# Design review of a minibinder against ParE

The target is plasmid stabilization system protein ParE from an unclassified Dysgonomonas.

Target sequence: MEIIWTKRAVMHLEDIHKFYEEKNPSAANRLYNDLIDSVEPLKDFPQMAQIEPALKFFQKEYRALVVKKTFKIVYYTNRNKIYIVAVLDCRQNPKTNKSKVK

Starting binder sequence: NNMNKKELRKEIRELLKIVKEAAKNVEKEASKYDPDTPRGNELSTFLQLMKFMIEVLKEDLADPDASEEELKKIKERAKKIYEQYLRIINQ

Predicted structure:
Amino acid sequence: MEIIWTKRAVMHLEDIHKFYEEKNPSAANRLYNDLIDSVEPLKDFPQMAQIEPALKFFQKEYRALVVKKTFKIVYYTNRNKIYIVAVLDCRQNPKTNKSKVK
Amino acid sequence: NNMNKKELRKEIRELLKIVKEAAKNVEKEASKYDPDTPRGNELSTFLQLMKFMIEVLKEDLADPDASEEELKKIKERAKKIYEQYLRIINQ
């Protein structure tokens, strides 16, 4: 199966990289590559992630692959293609992180 | 019918404003918790899912050729997002 990264998913990935780069550029680069690499098993197992319950009322059957405990990669399949439509950082709360850490 | 579609688009825009305001409220509530706590993780995860859902609905609404049936579906999905918000925020 072919993996297609949507413009939105690429923007999410770039925003994540930019956010973590300010803290540790090397760790941000590893995270970026790890997120990209995490979708490769979908080529063989396109239904390995569960349907995302919050997204069930949409027409597309959105699934969310959990990566490193705190990231969700949202995708759906159509014919012989896998569409990566979002990369969500579920721990990122800029206001909470800033106030609690500092 | 063009009058029905114009009215539906207006209603959807108003609903999306309400949903965007709800997302801001989730963000404020999430900021009260450590994201590593169950409640903090739930709120932060839902916030990111809300933002994704809002983006999808805005893209669907931007189609100038959307049918009345498609617009009704967009409206119903906007209402569903708000219902999910009410359930999450009232826990």
């Amino acid at each position: 199966m072919e993996i297609i990264w949507t413009k939105r998913a690429v923007m999410h990935l770039e925003d994540i990289h930019k956010f973590y780069e300010e803290k540790n550029p090397s760790a941000a680069n590893r995270l970026y590559n790890d997120l990209i690499d995490s979708v490769e098993p979908l080529k063989d197992f396109p239904q390995m992630a569960q349907i995302e319950p919050a997204l069930k009322f949409f027409q597309k059957e959105y699934r969310a692959l959990v990566v490193k405990k705190t990231f969700k990669i949202v995708y759906y399949t159509n014919r012989n293609k896998i569409y990566i439509v979002a990369v969500l950082d579920c721990r990122q709360n800029p206001k909470t992180n800033k106030s609690k850490v500092k | 019918n063009n009058m029905n579609k114009k009215e539906l688009r207006k209603e959807i825009r108003e609903l999306l404003k309400i949903v965007k305001e709800a997302a801001k409220n989730v963000e404020k509530e999430a900021s009260k918790y450590d994201p590593d706590t169950p409640r903090g993780n739930e709120l932060s995860t839902f916030l990111q899912l809300m933002k994704f859902m809002i983006e999808v609905l805005k893209e669907d609404l931007a189609d100038p050729d959307a049918s009345e049936e498609e617009l009704k579906k967009i409206k119903e999905r906007a209402k569903k997002i708000y219902e999910q918000y009410l359930r999450i925020i009232n826990q």

The structures and binding effects described here are computed predictions, not experimental measurements.

Candidate 1. On a quick pass, the binder mutation F52M seems to hurt predicted binding badly. In the parent, F52 on helix 2 sits in a largely hydrophobic pocket formed by target R8, L55, Y62, V74, V85 and A86. Methionine keeps only the contact with target R8, the binder shifts, and binder E55 loses its salt bridge to that arginine. New hydrogen bonds elsewhere do not compensate, which suggests that a flexible chain cannot replace the broad, rigid ring.

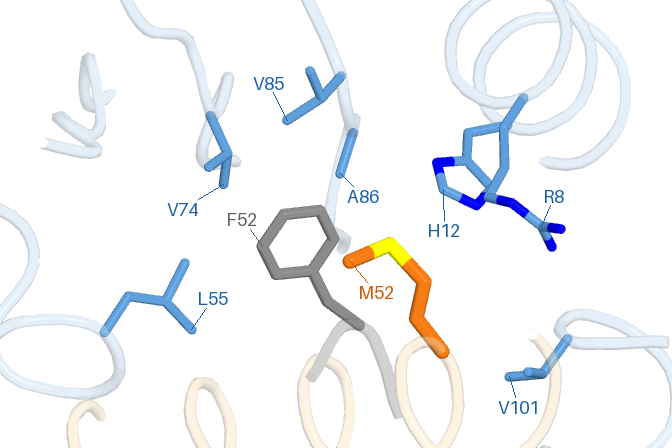
F52M near target R8, L55, V74 and V85, with the old side chain in gray, the new one in orange and target residues in blue. Throughout, dashed lines are the polar contacts of just the one model drawn; some don't hold up in repeat predictions, and the text doesn't count them.

Candidate 2. With E27Q and K80H, affinity is expected to stay about where it is. On helix 1, binder Q27 picks up a contact with target P94, where the glutamate had no steady partner. On helix 3, binder H80 lies against target F57, as the lysine did. The interface changes little, and neither mutation is kept.

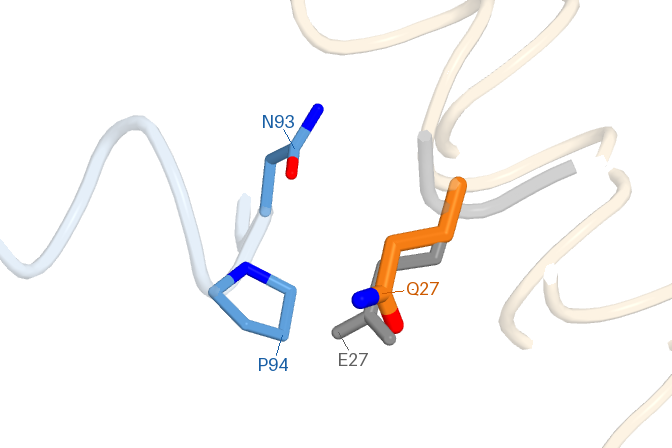
E27Q beside target N93 and P94.

Candidate 3. For A30S, Y33R, Q48N and F52M together, modelled binding deteriorates sharply relative to the parent. The binder can no longer be placed reliably on the target, so its new contacts are unknown. In the parent, the backbone of A30 hydrogen-bonds to target N93, Y33 grazes target T96, and Q48 rests on target L88. F52M is the likely culprit, given its effect alone, but the others may contribute.

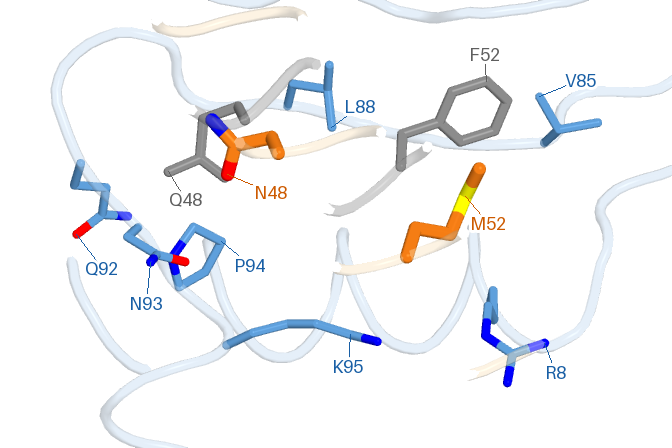
F52M and Q48N with target R8, V85, L88 and the stretch from Q92 to K95.

Candidate 4. E27A seems to help predicted binding. The glutamate had no steady target contact, whereas the backbone of binder A27 hydrogen-bonds to target N93. Binder L47 also reaches N93 and binder Q48 reaches target D89, although binder R77 loses its hydrogen bond to the target F57 backbone. Removing a long, charged side chain may let this target loop settle closer to the binder. This candidate becomes the parent.

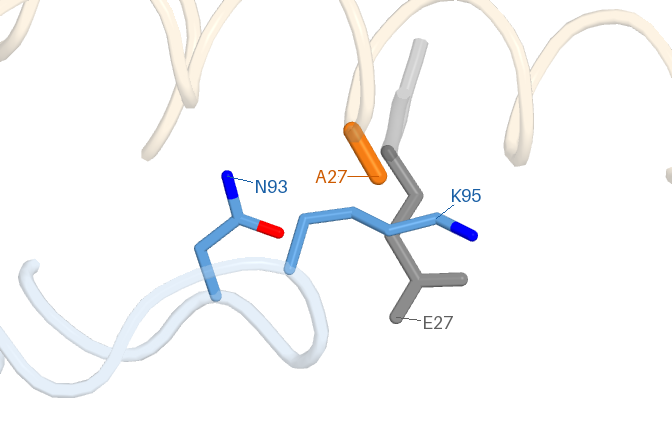
E27A beside target N93 and K95.

Candidate 5. With F52A, affinity is predicted to fall steeply, and no reliable bound arrangement emerges. A methyl group cannot span the space that the ring fills among target L55, Y62, V74 and their neighbors. Alanine suits a helix well, so lost packing is a more plausible cause than damage to binder helix 2.

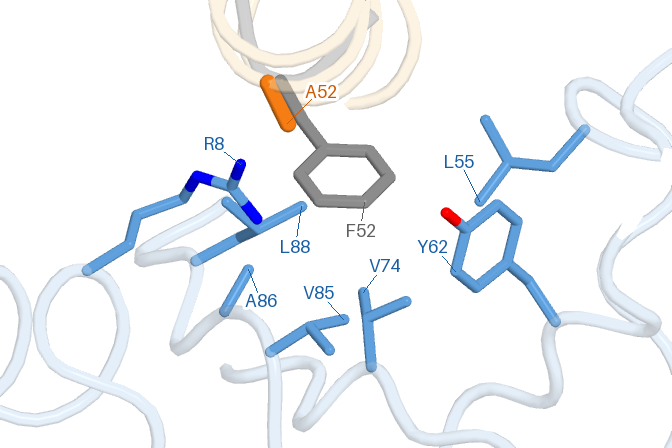
F52A laid onto the parent's pose, among target R8, L55, Y62, V74, V85, A86 and L88.

Candidate 6. For L49F, computed binding is far weaker than the parent's. Binder L49, on helix 2, fits against target E52, L55 and L88, while phenylalanine touches target L55 and F58. The binder shifts and loses the contacts with target N93 and D89 that came with E27A. The ring is probably the wrong size or shape for this spot, even though it is hydrophobic.

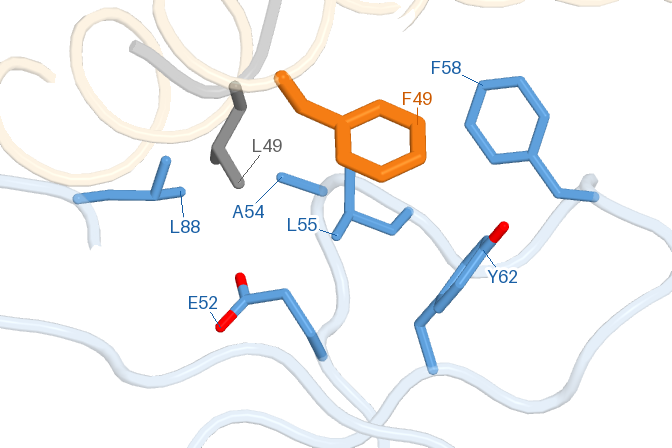
L49F among target E52, A54, L55, F58, Y62 and L88.

Candidate 7. The pair S44Y and I81V appears to help binding in the model. On helix 2, binder S44 only brushed target C90, but tyrosine lies along the target loop of C90, R91, Q92 and N93. Binder Q48 gains a contact with C90 too, while the shorter V81 on helix 3 loses steady contact with target F57. The tyrosine's broad surface is the likelier source of the gain, though neither mutation is tested alone. Both pass into the new parent.

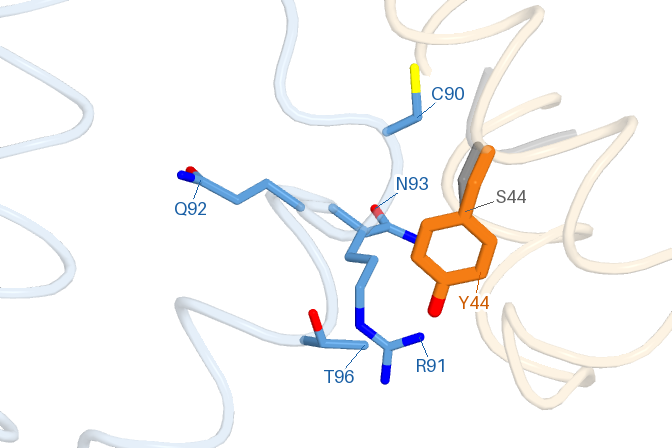
S44Y with target C90, R91, Q92, N93 and T96.

Candidate 8. With L57M and K80D, affinity is expected to decrease. Binder M57 still touches target F58, and binder D80 still touches target F57. The losses appear nearby, where binder L49 leaves target L55 and binder Q84 leaves target F57. A short, charged aspartate may be a poor neighbor for this aromatic patch, but its effect cannot be separated from the methionine's.

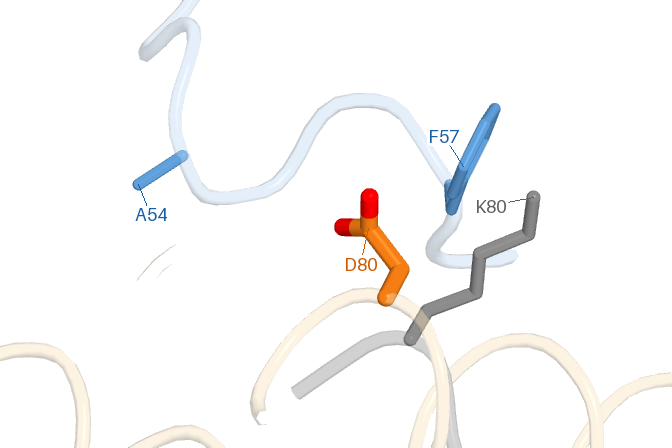
K80D beside target A54 and F57.

Candidate 9. For K28E, predicted binding is essentially unchanged from the parent. The lysine on binder helix 1 hardly reached target K95, and reversing its charge creates a salt bridge there. Such pairs often yield little at a protein surface, where water already stabilizes both charges, and that may be the case here. The parent stays.

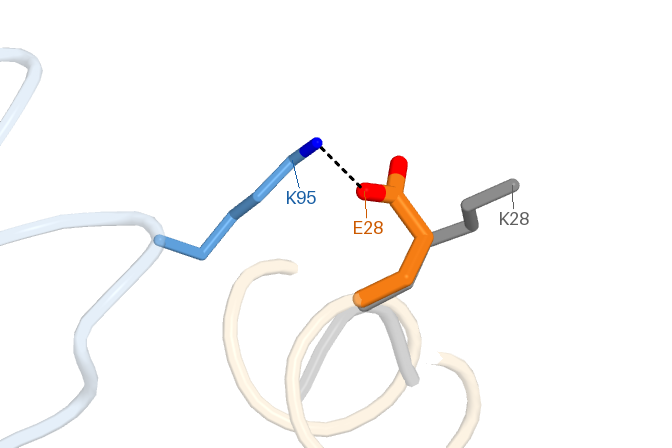
K28E beside target K95.

Candidate 10. Combining L49Q and F52M seems to hurt modelled binding severely. Binder Q49 gives up the leucine's partners and touches only target A54. Binder M52 contacts target E52, L55, V74 and L88, having left R8, Y62, V85 and A86. The whole binder shifts, breaking the salt bridge from its D36 to target R91. Methionine appears to slide toward the vacated leucine site, leaving the ring's pocket poorly filled.

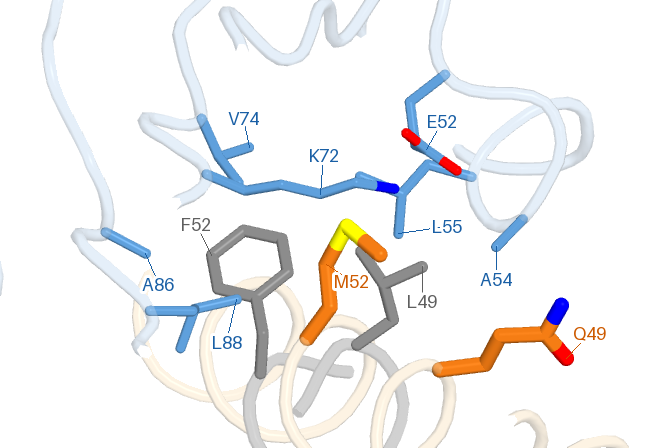
F52M and L49Q among target E52, A54, L55, V74, A86 and L88.

Candidate 11. With K28E and Y44N, computed affinity stays roughly level. Binder E28 again pairs with target K95, and binder N44 trades the tyrosine's broad packing for a hydrogen bond to target N93. That bond, perhaps helped by the salt bridge, may offset the lost surface, so position 44 does not seem to demand a ring. The parent retains Y44.

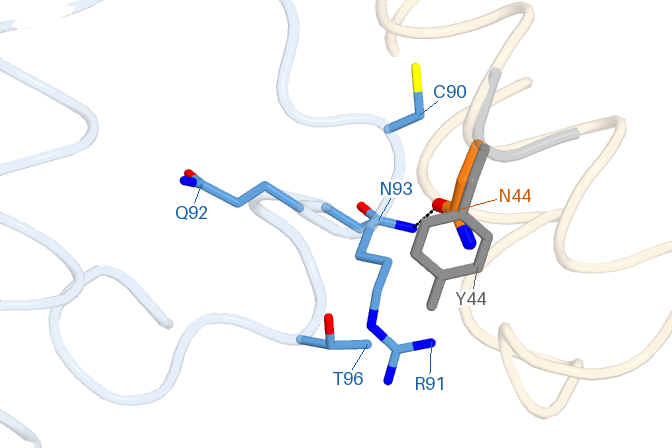
Y44N with target C90, R91, Q92, N93 and T96.

Candidate 12. For P35W and Q48Y, predicted binding deteriorates greatly. In a binder loop, W35 rests on target T70 and R91, where proline only grazed R91. Binder Y48 keeps the glutamine's contacts and adds packing against target Q92. However, the salt bridge from binder D36 to target R91 disappears, as does the contact of binder L49 with target L55. One or both bulky side chains may displace interactions worth more than those they add.

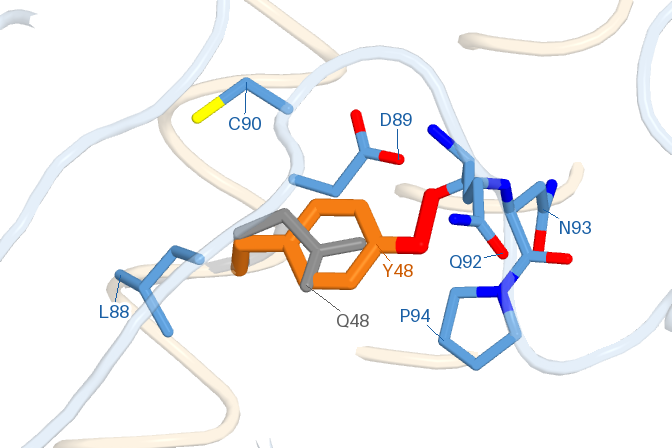
Q48Y with target L88, D89, C90, Q92, N93 and P94.

Candidate 13. K80V looks neutral for predicted binding. Valine on binder helix 3 leans on target F57 just as lysine did, which suggests that the lysine contributes through its hydrocarbon stem and that its positive charge is dispensable. The parent is unchanged.

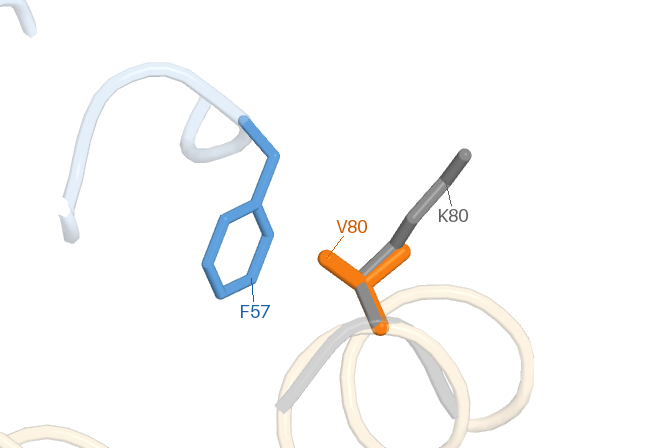
K80V beside target F57.

Candidate 14. With F52S, affinity is expected to drop sharply. As with alanine, the binder has no dependable placement on the target. Serine is small and polar, so it would presumably leave the pocket around target L55, V74 and V85 empty while offering a hydroxyl to a mostly nonpolar surface.

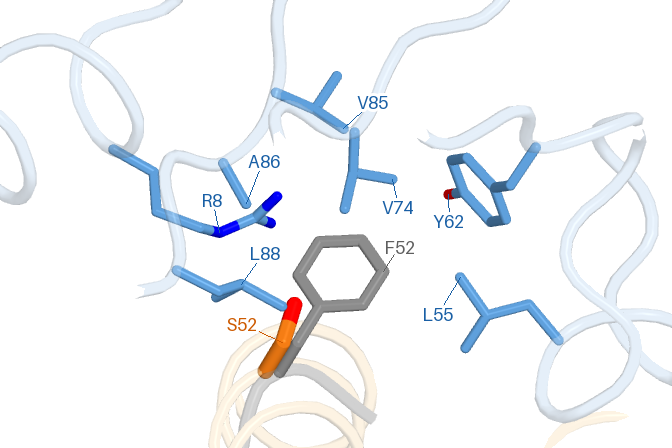
F52S laid onto the parent's pose, among target R8, L55, Y62, V74, V85, A86 and L88.

Candidate 15. For A27S, T45D, L49R and K80V, modelled binding falls far below the parent's. The complex is too uncertain for its contacts to be read. L49R would put a long, charged side chain where leucine meets target L55 and L88, and T45D would add a charge where threonine meets target K72 and C90. These are plausible causes, since K80V is neutral alone, but A27S cannot be cleared.

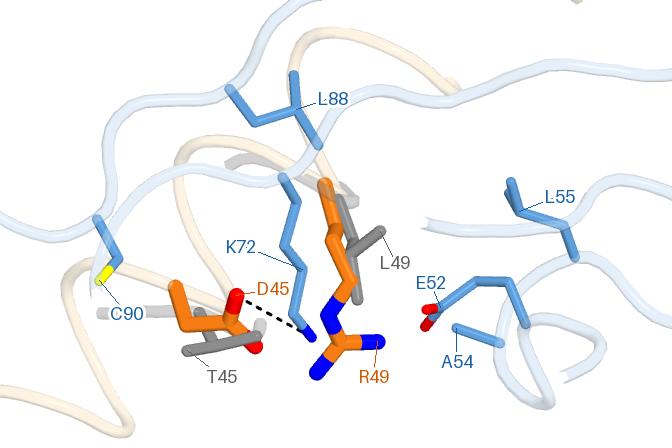
L49R and T45D with target E52, A54, L55, K72, L88 and C90.

Candidate 16. Together, K28E, Q48A, R77E and K80V seem to help predicted binding. Binder E28 forms its salt bridge with target K95. Binder A48 keeps contact with target C90 but gives up L88, D89 and a hydrogen bond to the Q92 backbone. Binder E77 stays against target F57 and F58 without the arginine's hydrogen bond, and binder V80 stays against F57. Elsewhere, binder N41 and the P35 backbone gain hydrogen bonds to target R91, and binder F52 reaches target L88. K28E and K80V are each neutral alone, which points to Q48A, R77E or the combination; a smaller residue at 48 may allow a closer fit. All four mutations enter the parent.

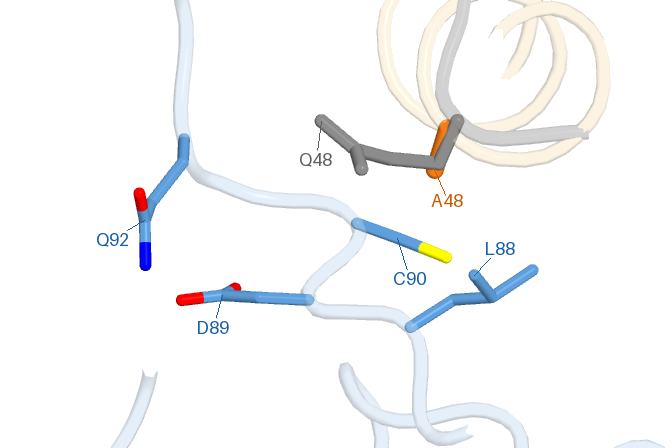
Q48A with target L88, D89, C90 and Q92.

Candidate 17. With E28F, N41Y, Y44I and F52W, affinity is predicted to decrease greatly. Binder F28 loses target K95, binder Y41 hydrogen-bonds to the target K69 backbone in place of R91, and binder I44 holds only C90 of the target loop. Binder W52 keeps most of the pocket but loses target R8. The binder shifts, bringing its K73 near the like-charged target K60. Tryptophan may be too large, though the other losses could equally explain the result.

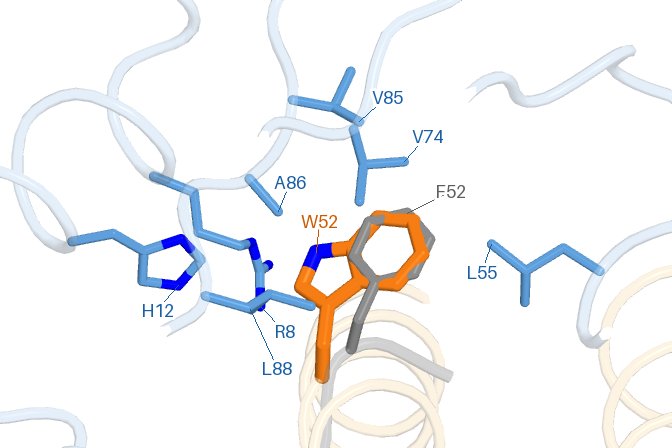
F52W among target R8, H12, L55, V74, V85, A86 and L88.

Candidate 18. For E28K, Y44S, K73Q and E77Y, computed binding deteriorates relative to the parent. Binder K28 loses the salt bridge to target K95, and binder S44 and Q73 only skim target C90 and Q59, respectively. Binder Y77 keeps contact with target F57 and F58 and adds a hydrogen bond to the F57 backbone. Losing the packing of binder Y44 is a plausible main cost, but it is not isolated.

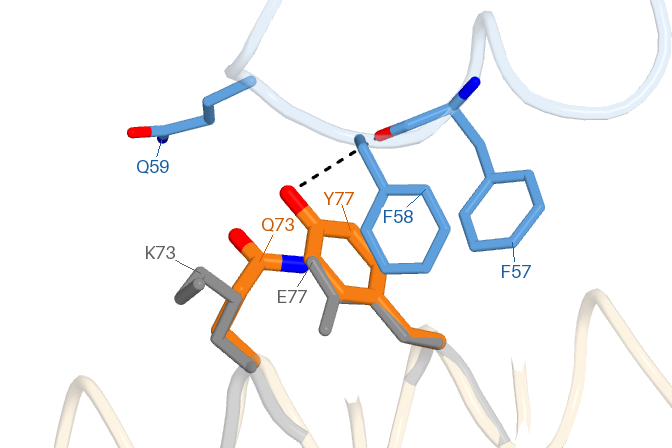
E77Y and K73Q with target F57, F58 and Q59.

Candidate 16 is the best design overall, with predicted binding far better than the start and a confidently modelled interface. It carries E27A, K28E, S44Y, Q48A, R77E, K80V and I81V.

Final binder sequence: NNMNKKELRKEIRELLKIVKEAAKNVAEEASKYDPDTPRGNELYTFLALMKFMIEVLKEDLADPDASEEELKKIKEEAKVVYEQYLRIINQ

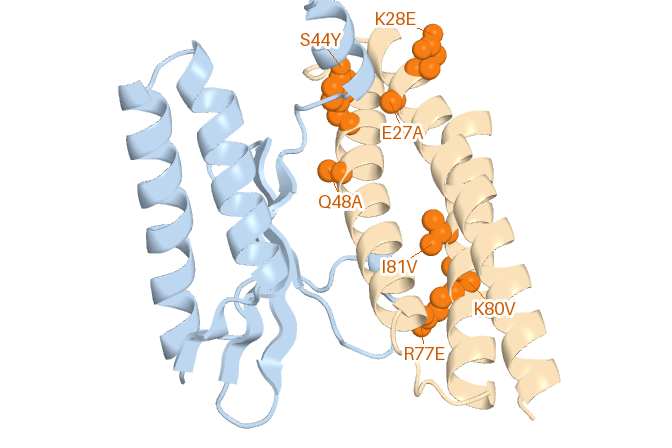
The final complex, with the target in pale blue, the binder in pale orange and side chains that differ from the start as orange spheres.

The predictions favor a binder anchored by helix 2, with phenylalanine at 52 in the pocket around target L55, Y62, V74 and V85, and leucine at 49 against target L55 and L88. Every candidate that changes either position fares far worse. Around this anchor, binder M53, V56, V80 and V81 cover target F57 and F58, while binder E55 and E59 pair with target R8 and binder D36 pairs with target R91. Of these, only positions 80 and 81 are varied, so the others' importance is inferred from the structure.

Along target C90 to N93, the predictions favor alanine at binder position 27 and a side chain at 44 that engages the loop, either tyrosine or, alongside E28, asparagine. Alanine at 48 belongs to the best combination, while the salt bridge to target K95 adds little alone. They disfavor small or flexible replacements at 52 and a ring at 49. On weaker evidence from combined mutations, they also disfavor polar or charged residues at 49, tryptophan at 52, added bulk at 35 and 48, and aspartate at 80.